# Fitting a minibinder to the surface of GldH

The surface this binder covered on GldH, a gliding motility lipoprotein from Bacteroidota, was a patch of aromatic and aliphatic side chains with charged residues around its rim. All structures and outcomes here were computed predictions, with no experimental check.

Target sequence: MRTLLLAFFLVPLLSYSQNASTNSLSANYEKLTTEWQQMHDQNGILIYVKKSDCNRPQDGIFQEMILLKIINTTQYDLTISWDLLLWYNAELWTRLPVRPENNHQIVLMGGELLEGSCDNKSGYYSALMFFSRFLNYDDKPEMTKFELININISRYEK

Starting binder, 93 residues: MEELRSLDLDAMEIRDFEFSESPDGTPRVSLRYRDLEDGEERPLEFEVPDLSDFTALYHFLKNARDIPGNPKRQEFLKRLLKSIVRSAEEEEE

The predicted pose of the binder on its target:
């Protein structure tokens, strides 16, 4: 009698998947929208992304920005950090020069969220907005991709 | 940014630029400008610690060849610099 017993090798795959693939977010510009879109989930930290017009009409500057919204769905107070990589016109740039220490960090209490907006660059909010393109200039740089890499989540003890 | 705040940007022509870092890693911009009232060329250096403002300025300058003698690019650059100064003032609160 041939009994087909399915050997369950699923537990290593789940562990492997959670450990191996979950510490970065990659976003091509063409997939971004003007509505909040969940693009990452890591250990109960959710990251939403949108593009937004962040205009300063009193200065005649009209810019599209990328905004982040980060939600701590856990009961724990957490420190979340990442490095930001940016591509403009398909070329990698994140400062002069590109450096791994371009680390961004926030603290979120259990159940707290932090939402980037055009109007707030103070404190942790400065990490939730970055330049995409000018809207009112013809010969312009344009973001083509960004990544959050080395996304690290740890307990906040203070 | 204090350096920019004290200048009448409309009374100058921006001629050249370079990018560097302060010793603590903060992005810096070095400009040379011609003062339109006396014709003298002068240096101007300032920090731009905000990533979004520096990124916008860097990529505008990198992609905007021929800034000297191009009135449209001069005007946009001046507006961008004024906007960055205003943004920095709002954060000092």
């Amino acid at each position: 009698m041939r009994t087909l017993l399915l050997a369950f090798f699923l537990v290593p795959l789940l562990s492997y998947s959670q450990n191996a693939s979950t510490n970065s977010l990659s976003a091509n510009y063409e997939k971004l929208t003007t509505e909040w879109q969940q693009m990452h989930d890591q250990n109960g930290i959710l990251i939403y992304v949108k593009k937004s017009d962040c205009n300063r009409p009193q200065d005649g500057i009209f810019q599209e920005m990328i905004l982040l919204k980060i939600i701590n769905t856990t009961q724990y107070d957490l420190t979340i950090s990442w490095d930001l990589l940016l591509w403009y016109n398909a070329e990698l740039w994140t400062r002069l020069p590109v450096r791994p220490e371009n680390n961004h960090q926030i603290v979120l209490m259990g159940g707290e969220l932090l939402e980037g907006s055009c109007d707030n660059k103070s404190g942790y909010y400065s990490a939730l907005m970055f330049f995409s393109r000018f809207l009112n200039y013809d010969d312009k740089p344009e973001m083509t991709k960004f990544e959050l890499i080395n996304i690290n989540i740890s307990r906040y003890e203070k | 940014m204090e350096e920019l705040r004290s200048l009448d940007l409309d009374a100058m022509e921006i001629r050249d630029f370079e990018f560097s870092e302060s010793p603590d890693g903060t992005p810096r911009v070095s400009l040379r400008y011609r003062d339109l009232e006396d014709g003298e060329e002068r240096p101007l250096e300032f920090e731009v610690p905000d990533l979004s403002d520096f990124t916008a300025l860097y990529h505008f300058l990198k992609n905007a060849r021929d800034i000297p003698g191009n009135p449209k690019r001069q005007e946009f650059l001046k507006r961008l610099l004024k906007s960055i100064v205003r943004s920095a003032e709002e954060e000092e609160e």

At the outset, the binder's second helix laid T55, A56, H59 and F60 across target Y88, W93, F131, F134 and Y137. Its third helix put F76 and L80 against target I61 and F134, and S83 beside target R56 and D59. Binder D50 and D53 formed salt bridges with target K121. Each variant was made from the running best, initially this design.

## 1. E21M+A56G+R79K

The binder carrying E21M+A56G+R79K was predicted to bind far less well than the running best. A56, on helix 2, had rested on target F131 and F134, while R79, on helix 3, lay against target I61 and hydrogen-bonded to the G60 backbone. E21, on strand 1, had only grazed the target. No reliable pose emerged, and the three swaps could not be judged separately.

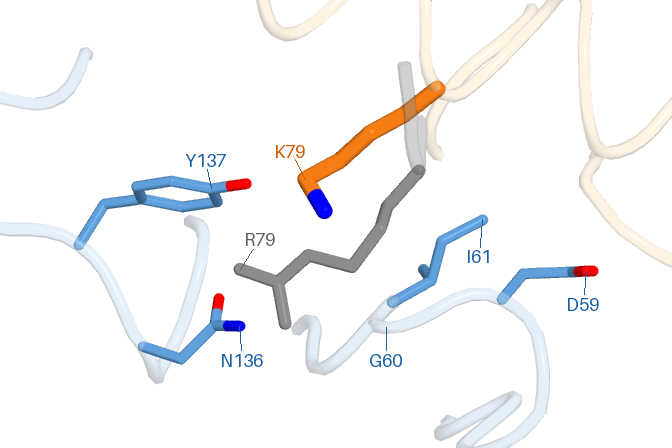
Binder R79K is shown near target D59, G60 and I61, with the old side chain gray, the new one orange and target residues blue. Dashes in these pictures mark polar contacts in a single prediction; some don't hold up in repeat predictions, and the text doesn't count them.

## 2. L51P+A56G

For L51P+A56G, computed binding was much weaker than that of the running best, again without a trustworthy pose. Binder L51 had only brushed target L84 and H104, though proline could have disturbed helix 2. Glycine at 56, shared with the previous variant, removed the methyl group facing two target phenylalanines and may have loosened the helix, making it a plausible common cause.

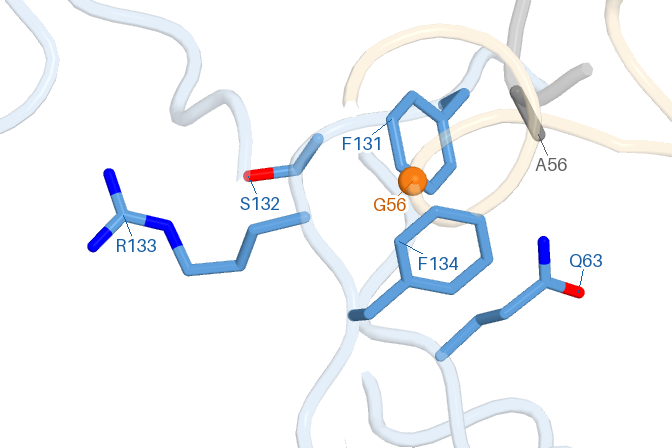
Binder A56G is shown by target F131 and F134, with the variant laid onto the earlier design's pose.

## 3. H59L+R73K

With H59L+R73K, the binder's engagement with the target was expected to improve. On helix 2, L59 kept the histidine's contacts with target Y88, W93 and P141 and added F131. On helix 3, R73 had hydrogen-bonded to target Y137 and paired with D139, whereas lysine scarcely reached either. The likelier source of the gain was leucine's nonpolar fit among the rings, although neither swap was tested alone. Both went forward in the new running best.

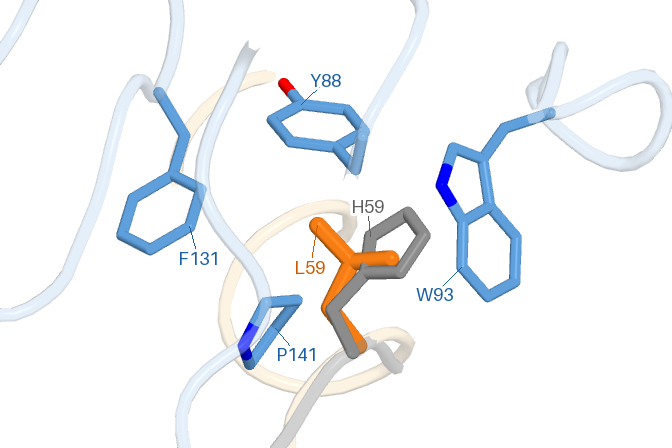
Binder H59L is shown among target Y88, W93, F131 and P141.

## 4. E21R+R79N

The binder with E21R+R79N matched the running best in predicted binding. Its E21 had no persistent partner, while R21 hydrogen-bonded to the backbone of target P97. N79 kept target I61 and exchanged G60 for D59. Elsewhere, binder L59 lost target W93, and binder R86 stopped leaning on target D59. Gains and losses may have cancelled, and neither swap was kept.

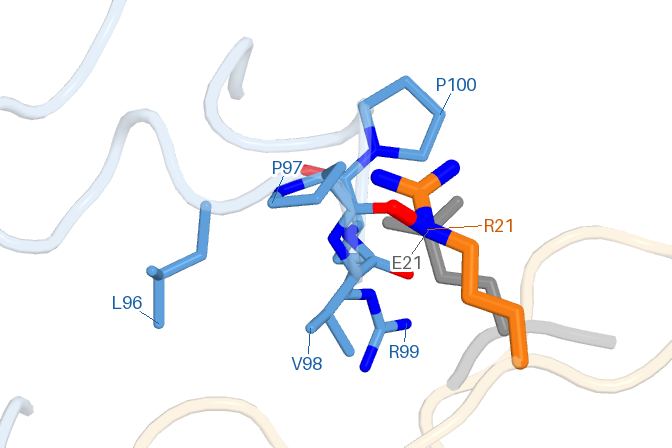
Binder E21R is shown beside target L96, P97 and R99.

## 5. F54I+F60A

Modelled binding of F54I+F60A was weaker than that of the running best. Both swaps lay on helix 2, where F54 had merely skimmed target R95 and isoleucine found no lasting contact. F60 had nestled against target F134 and Y137; alanine still touched F134 but met Y137 only through a backbone hydrogen bond. The missing ring probably cost more than new contacts, including a salt bridge from binder K62 to target E91, could repay.

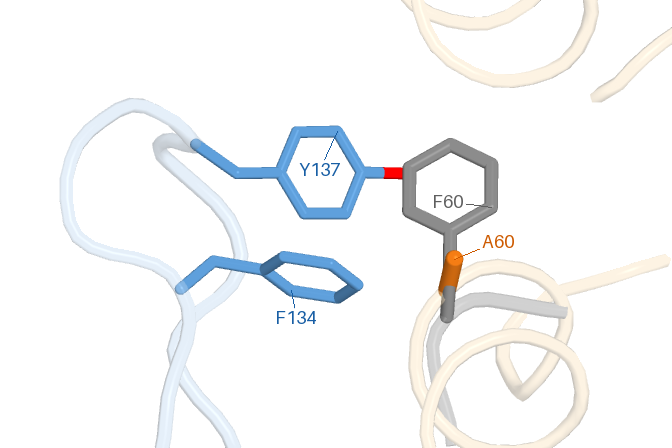
Binder F60A is shown with target F134 and Y137.

## 6. S52P+L80I+S87R

Taking on S52P+L80I+S87R was predicted to preserve engagement. At position 52, early in helix 2, proline kept target M65 and traded F130 for Y125 and M129. On helix 3, I80 retained target F134 but lost I61, and R87 hydrogen-bonded to target Y125 instead of K121, close to the like charge of R56. Both salt bridges to target K121 disappeared, perhaps offset by the new contacts. The running best stayed unchanged.

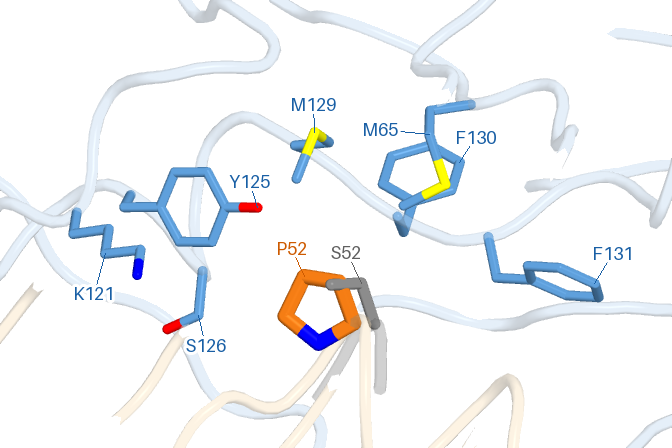
Binder S52P is shown near target M65, Y125, M129 and F130.

## 7. E21R+S52P+R79N

The binder bearing E21R+S52P+R79N fell far short of the running best in computed binding. The pose shifted: P52 touched target M129 in place of M65 and F130, N79 hardly reached target D59 and I61, and R21 had no stable partner. Binder D50 and S87 both let go of target K121. Each swap had appeared in a neutral variant, so their effects apparently depended on the combination.

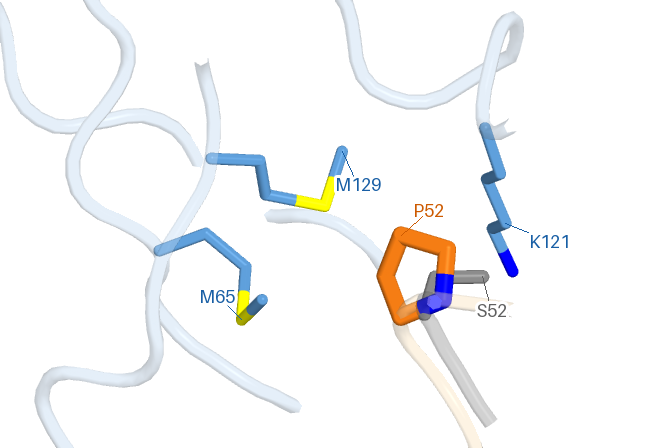
Binder S52P is shown with target M65, K121 and M129, the old binder laid onto the new pose.

## 8. A56M+L59W

For A56M+L59W, predicted binding was far weaker than that of the running best. M56 still met target F131 and F134 and extended to Q63, while W59 gained target E91 but lost F131. Binder S52 came away from target M65 and F130, and binder R79 from target I61. Two larger side chains in the middle of helix 2 may have kept the surrounding surface from seating.

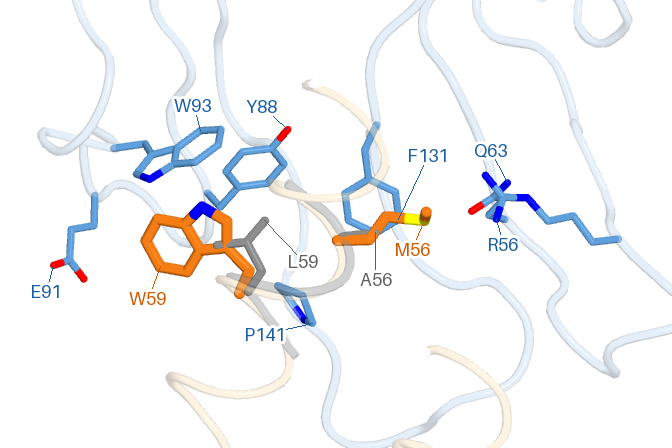
Binder A56M+L59W is shown against target Q63, Y88, E91, W93 and F131.

## 9. T55E+S83R

With T55E+S83R, engagement was expected to be severely impaired, and the binder could not be placed with confidence. T55 had sat against target Y88 and F131, an awkward setting for a carboxylate. S83 had hydrogen-bonded to target R56 while fitting against D59 and I61, so arginine would have brought bulk and positive charge beside another arginine. Either swap could have been responsible.

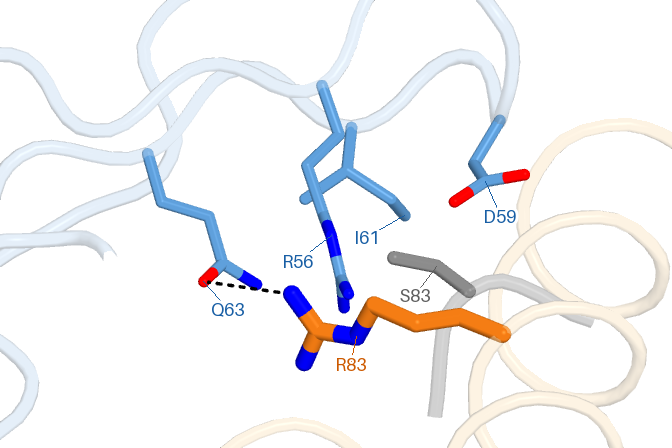
Binder S83R is shown near target R56, D59, I61 and Q63.

## 10. A56P+E91K

The binder carrying A56P+E91K was predicted to underperform the running best by a wide margin, with no dependable pose. Proline lacks the amide hydrogen a helix needs and may have distorted helix 2 where A56 met target F131 and F134. Binder E91, near the end of helix 3, had touched target K121, so lysine there could have added repulsion.

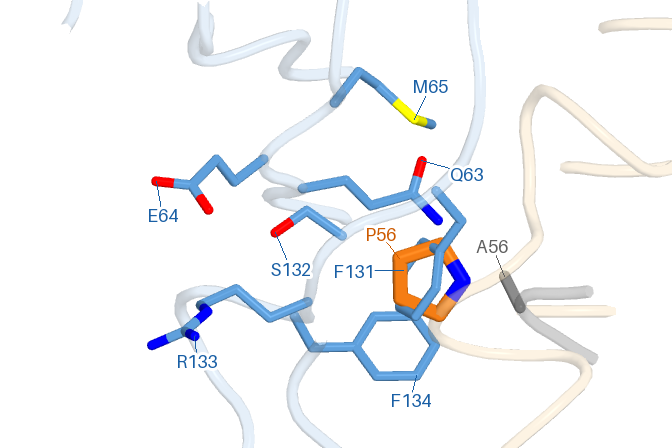
Binder A56P is shown by target Q63, F131 and F134, with the variant laid onto the earlier design's pose.

## 11. A56S+Y58E

Computed binding of A56S+Y58E was much weaker than that of the running best. S56 kept target F131 but lost F134, and binder S52 lost target M65. E58, also on helix 2, still touched target W93, though without tyrosine's ring. Both swaps made the face presented to the target's aromatics more polar, which probably made shedding water costlier.

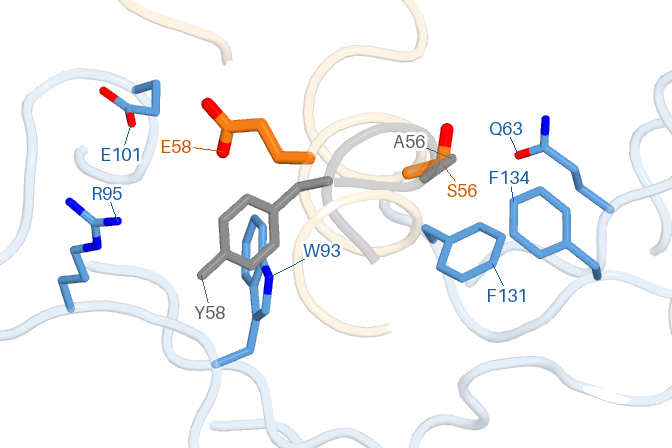
Binder A56S+Y58E is shown with target W93, F131 and F134.

## 12. F60Y+L80V+S83D

Adopting F60Y+L80V+S83D was predicted to impair engagement greatly, and no convincing pose remained to explain why. Tyrosine added a hydroxyl where F60 had met target F134 and Y137. Valine, shorter and less suited to helices, replaced the leucine covering target I61 and F134. Aspartate at 83 might have paired with target R56 but also risked repelling D59.

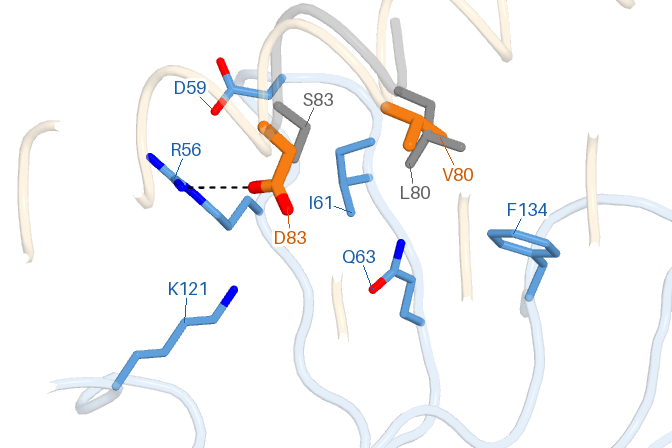
Binder L80V+S83D is shown near target R56, D59, I61 and F134.

## 13. N63Y+K73E+K82R

The binder with N63Y+K73E+K82R outperformed the running best in predicted binding. N63, on helix 2, had only grazed target D139 and P141; tyrosine lay against P141, hydrogen-bonded to target E91 and made a backbone hydrogen bond to K140. E73 replaced a barely engaged lysine and formed a salt bridge with target K140, which binder F60 now also contacted. Position 82 remained marginal beside target D59. A closer hold on the target's K140 loop plausibly explained the gain, and all three swaps entered the running best.

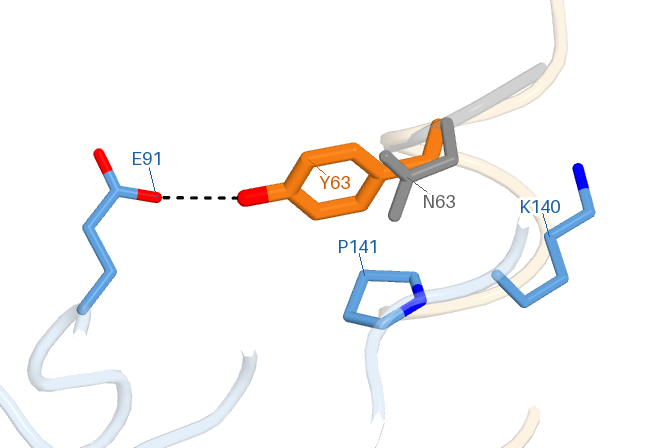
Binder N63Y is shown with target E91, K140 and P141.

## 14. D50F+E73K+R79N

For D50F+E73K+R79N, modelled binding was on par with that of the running best. In the loop before helix 2, F50 touched target K121 and S126 but gave up aspartate's salt bridge. Binder K73 and F60 both lost target K140, while N79 again exchanged target G60 for D59. The K140 salt bridge thus seemed dispensable in this combination, which retained binder Y63. These swaps were not kept.

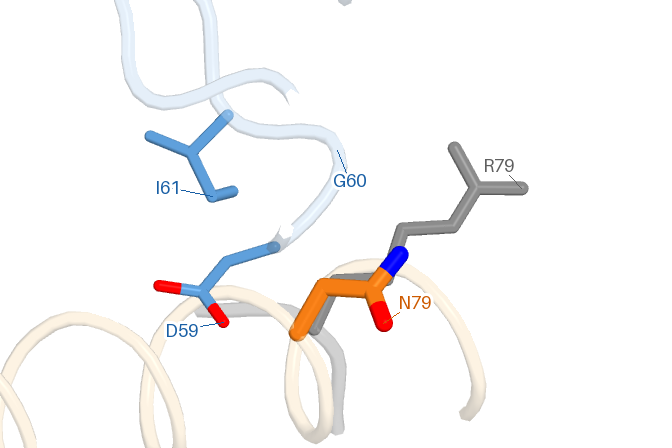
Binder R79N is shown beside target D59, G60 and I61.

## 15. D50F+S87R

With D50F+S87R, engagement was expected to hold steady. Both positions left target K121 for Y125, which F50 lay against and R87 hydrogen-bonded to, despite the nearby positive charge of target R56. Binder S52, D53 and E91 also lost their links to target K121. Contacts with Y125 may have substituted for that network, and the running best was retained.

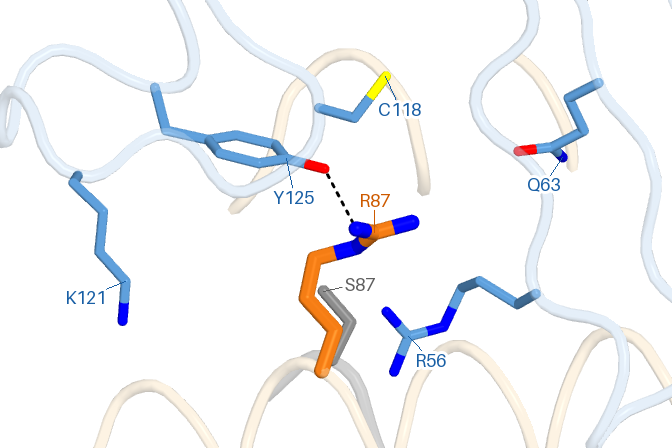
Binder S87R is shown near target R56, K121 and Y125.

## 16. S52P+E73K+S87R

The binder bearing S52P+E73K+S87R underperformed the running best in computed binding. P52 traded target M65, F130 and K121 for Y125 and M129, and R87 again turned from target K121 to Y125, close to R56. The salt bridges to target K121 and K140 were all lost. Each swap had been tolerated in another combination, so loosening both lysine sites together may have been too much.

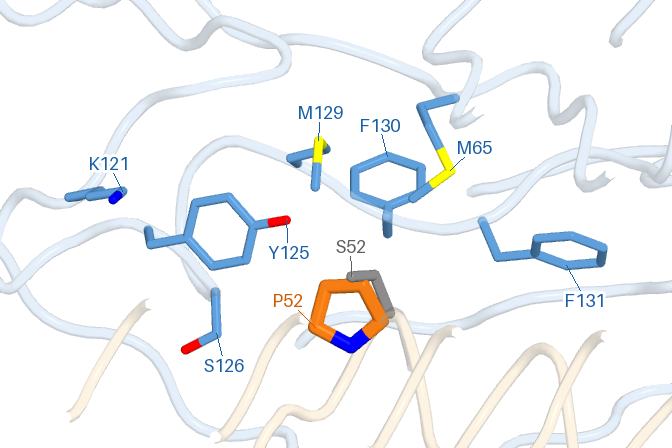
Binder S52P is shown among target M65, K121, Y125, M129 and F130.

## What this target wants from a binder

The best design overall was variant 13, carrying H59L+N63Y+R73E+K82R relative to the start. It was predicted to bind better than the starting design, with a confidently modelled interface.

Final sequence: MEELRSLDLDAMEIRDFEFSESPDGTPRVSLRYRDLEDGEERPLEFEVPDLSDFTALYLFLKYARDIPGNPKEQEFLKRLLRSIVRSAEEEEE

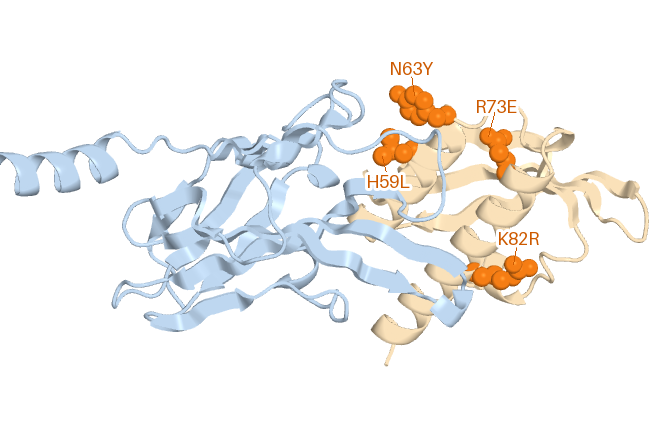
The whole final complex is shown with the target pale blue, the binder pale orange and the side chains that differ from the start as orange spheres.

The predictions favored a closely fitted, largely nonpolar face on helix 2: T55 and L59 against target Y88 and F131, alanine at 56 against target F131 and F134, and phenylalanine at 60 against target F134 and Y137. On helix 3, F76 and L80 covered target I61 and F134, with a small hydrogen-bonding serine at 83 beside target R56.

At the rim, they favored binder Y63 together with E73 at the target's K140 and P141 loop, although the acid was replaceable in one combination. Binder D50, S52, D53 and S87 supplied acidic and hydroxyl partners for target K121; trading these contacts for target Y125 was neutral at best.

The clearest thing to avoid was changing binder A56: every variant with glycine, serine, proline or methionine there was predicted to bind far worse, though each carried other swaps too. With the same caveat, the predictions disfavored charge at binder positions 55, 58 and 83, tryptophan at 59, losing the ring at 60, and releasing both target lysines at once.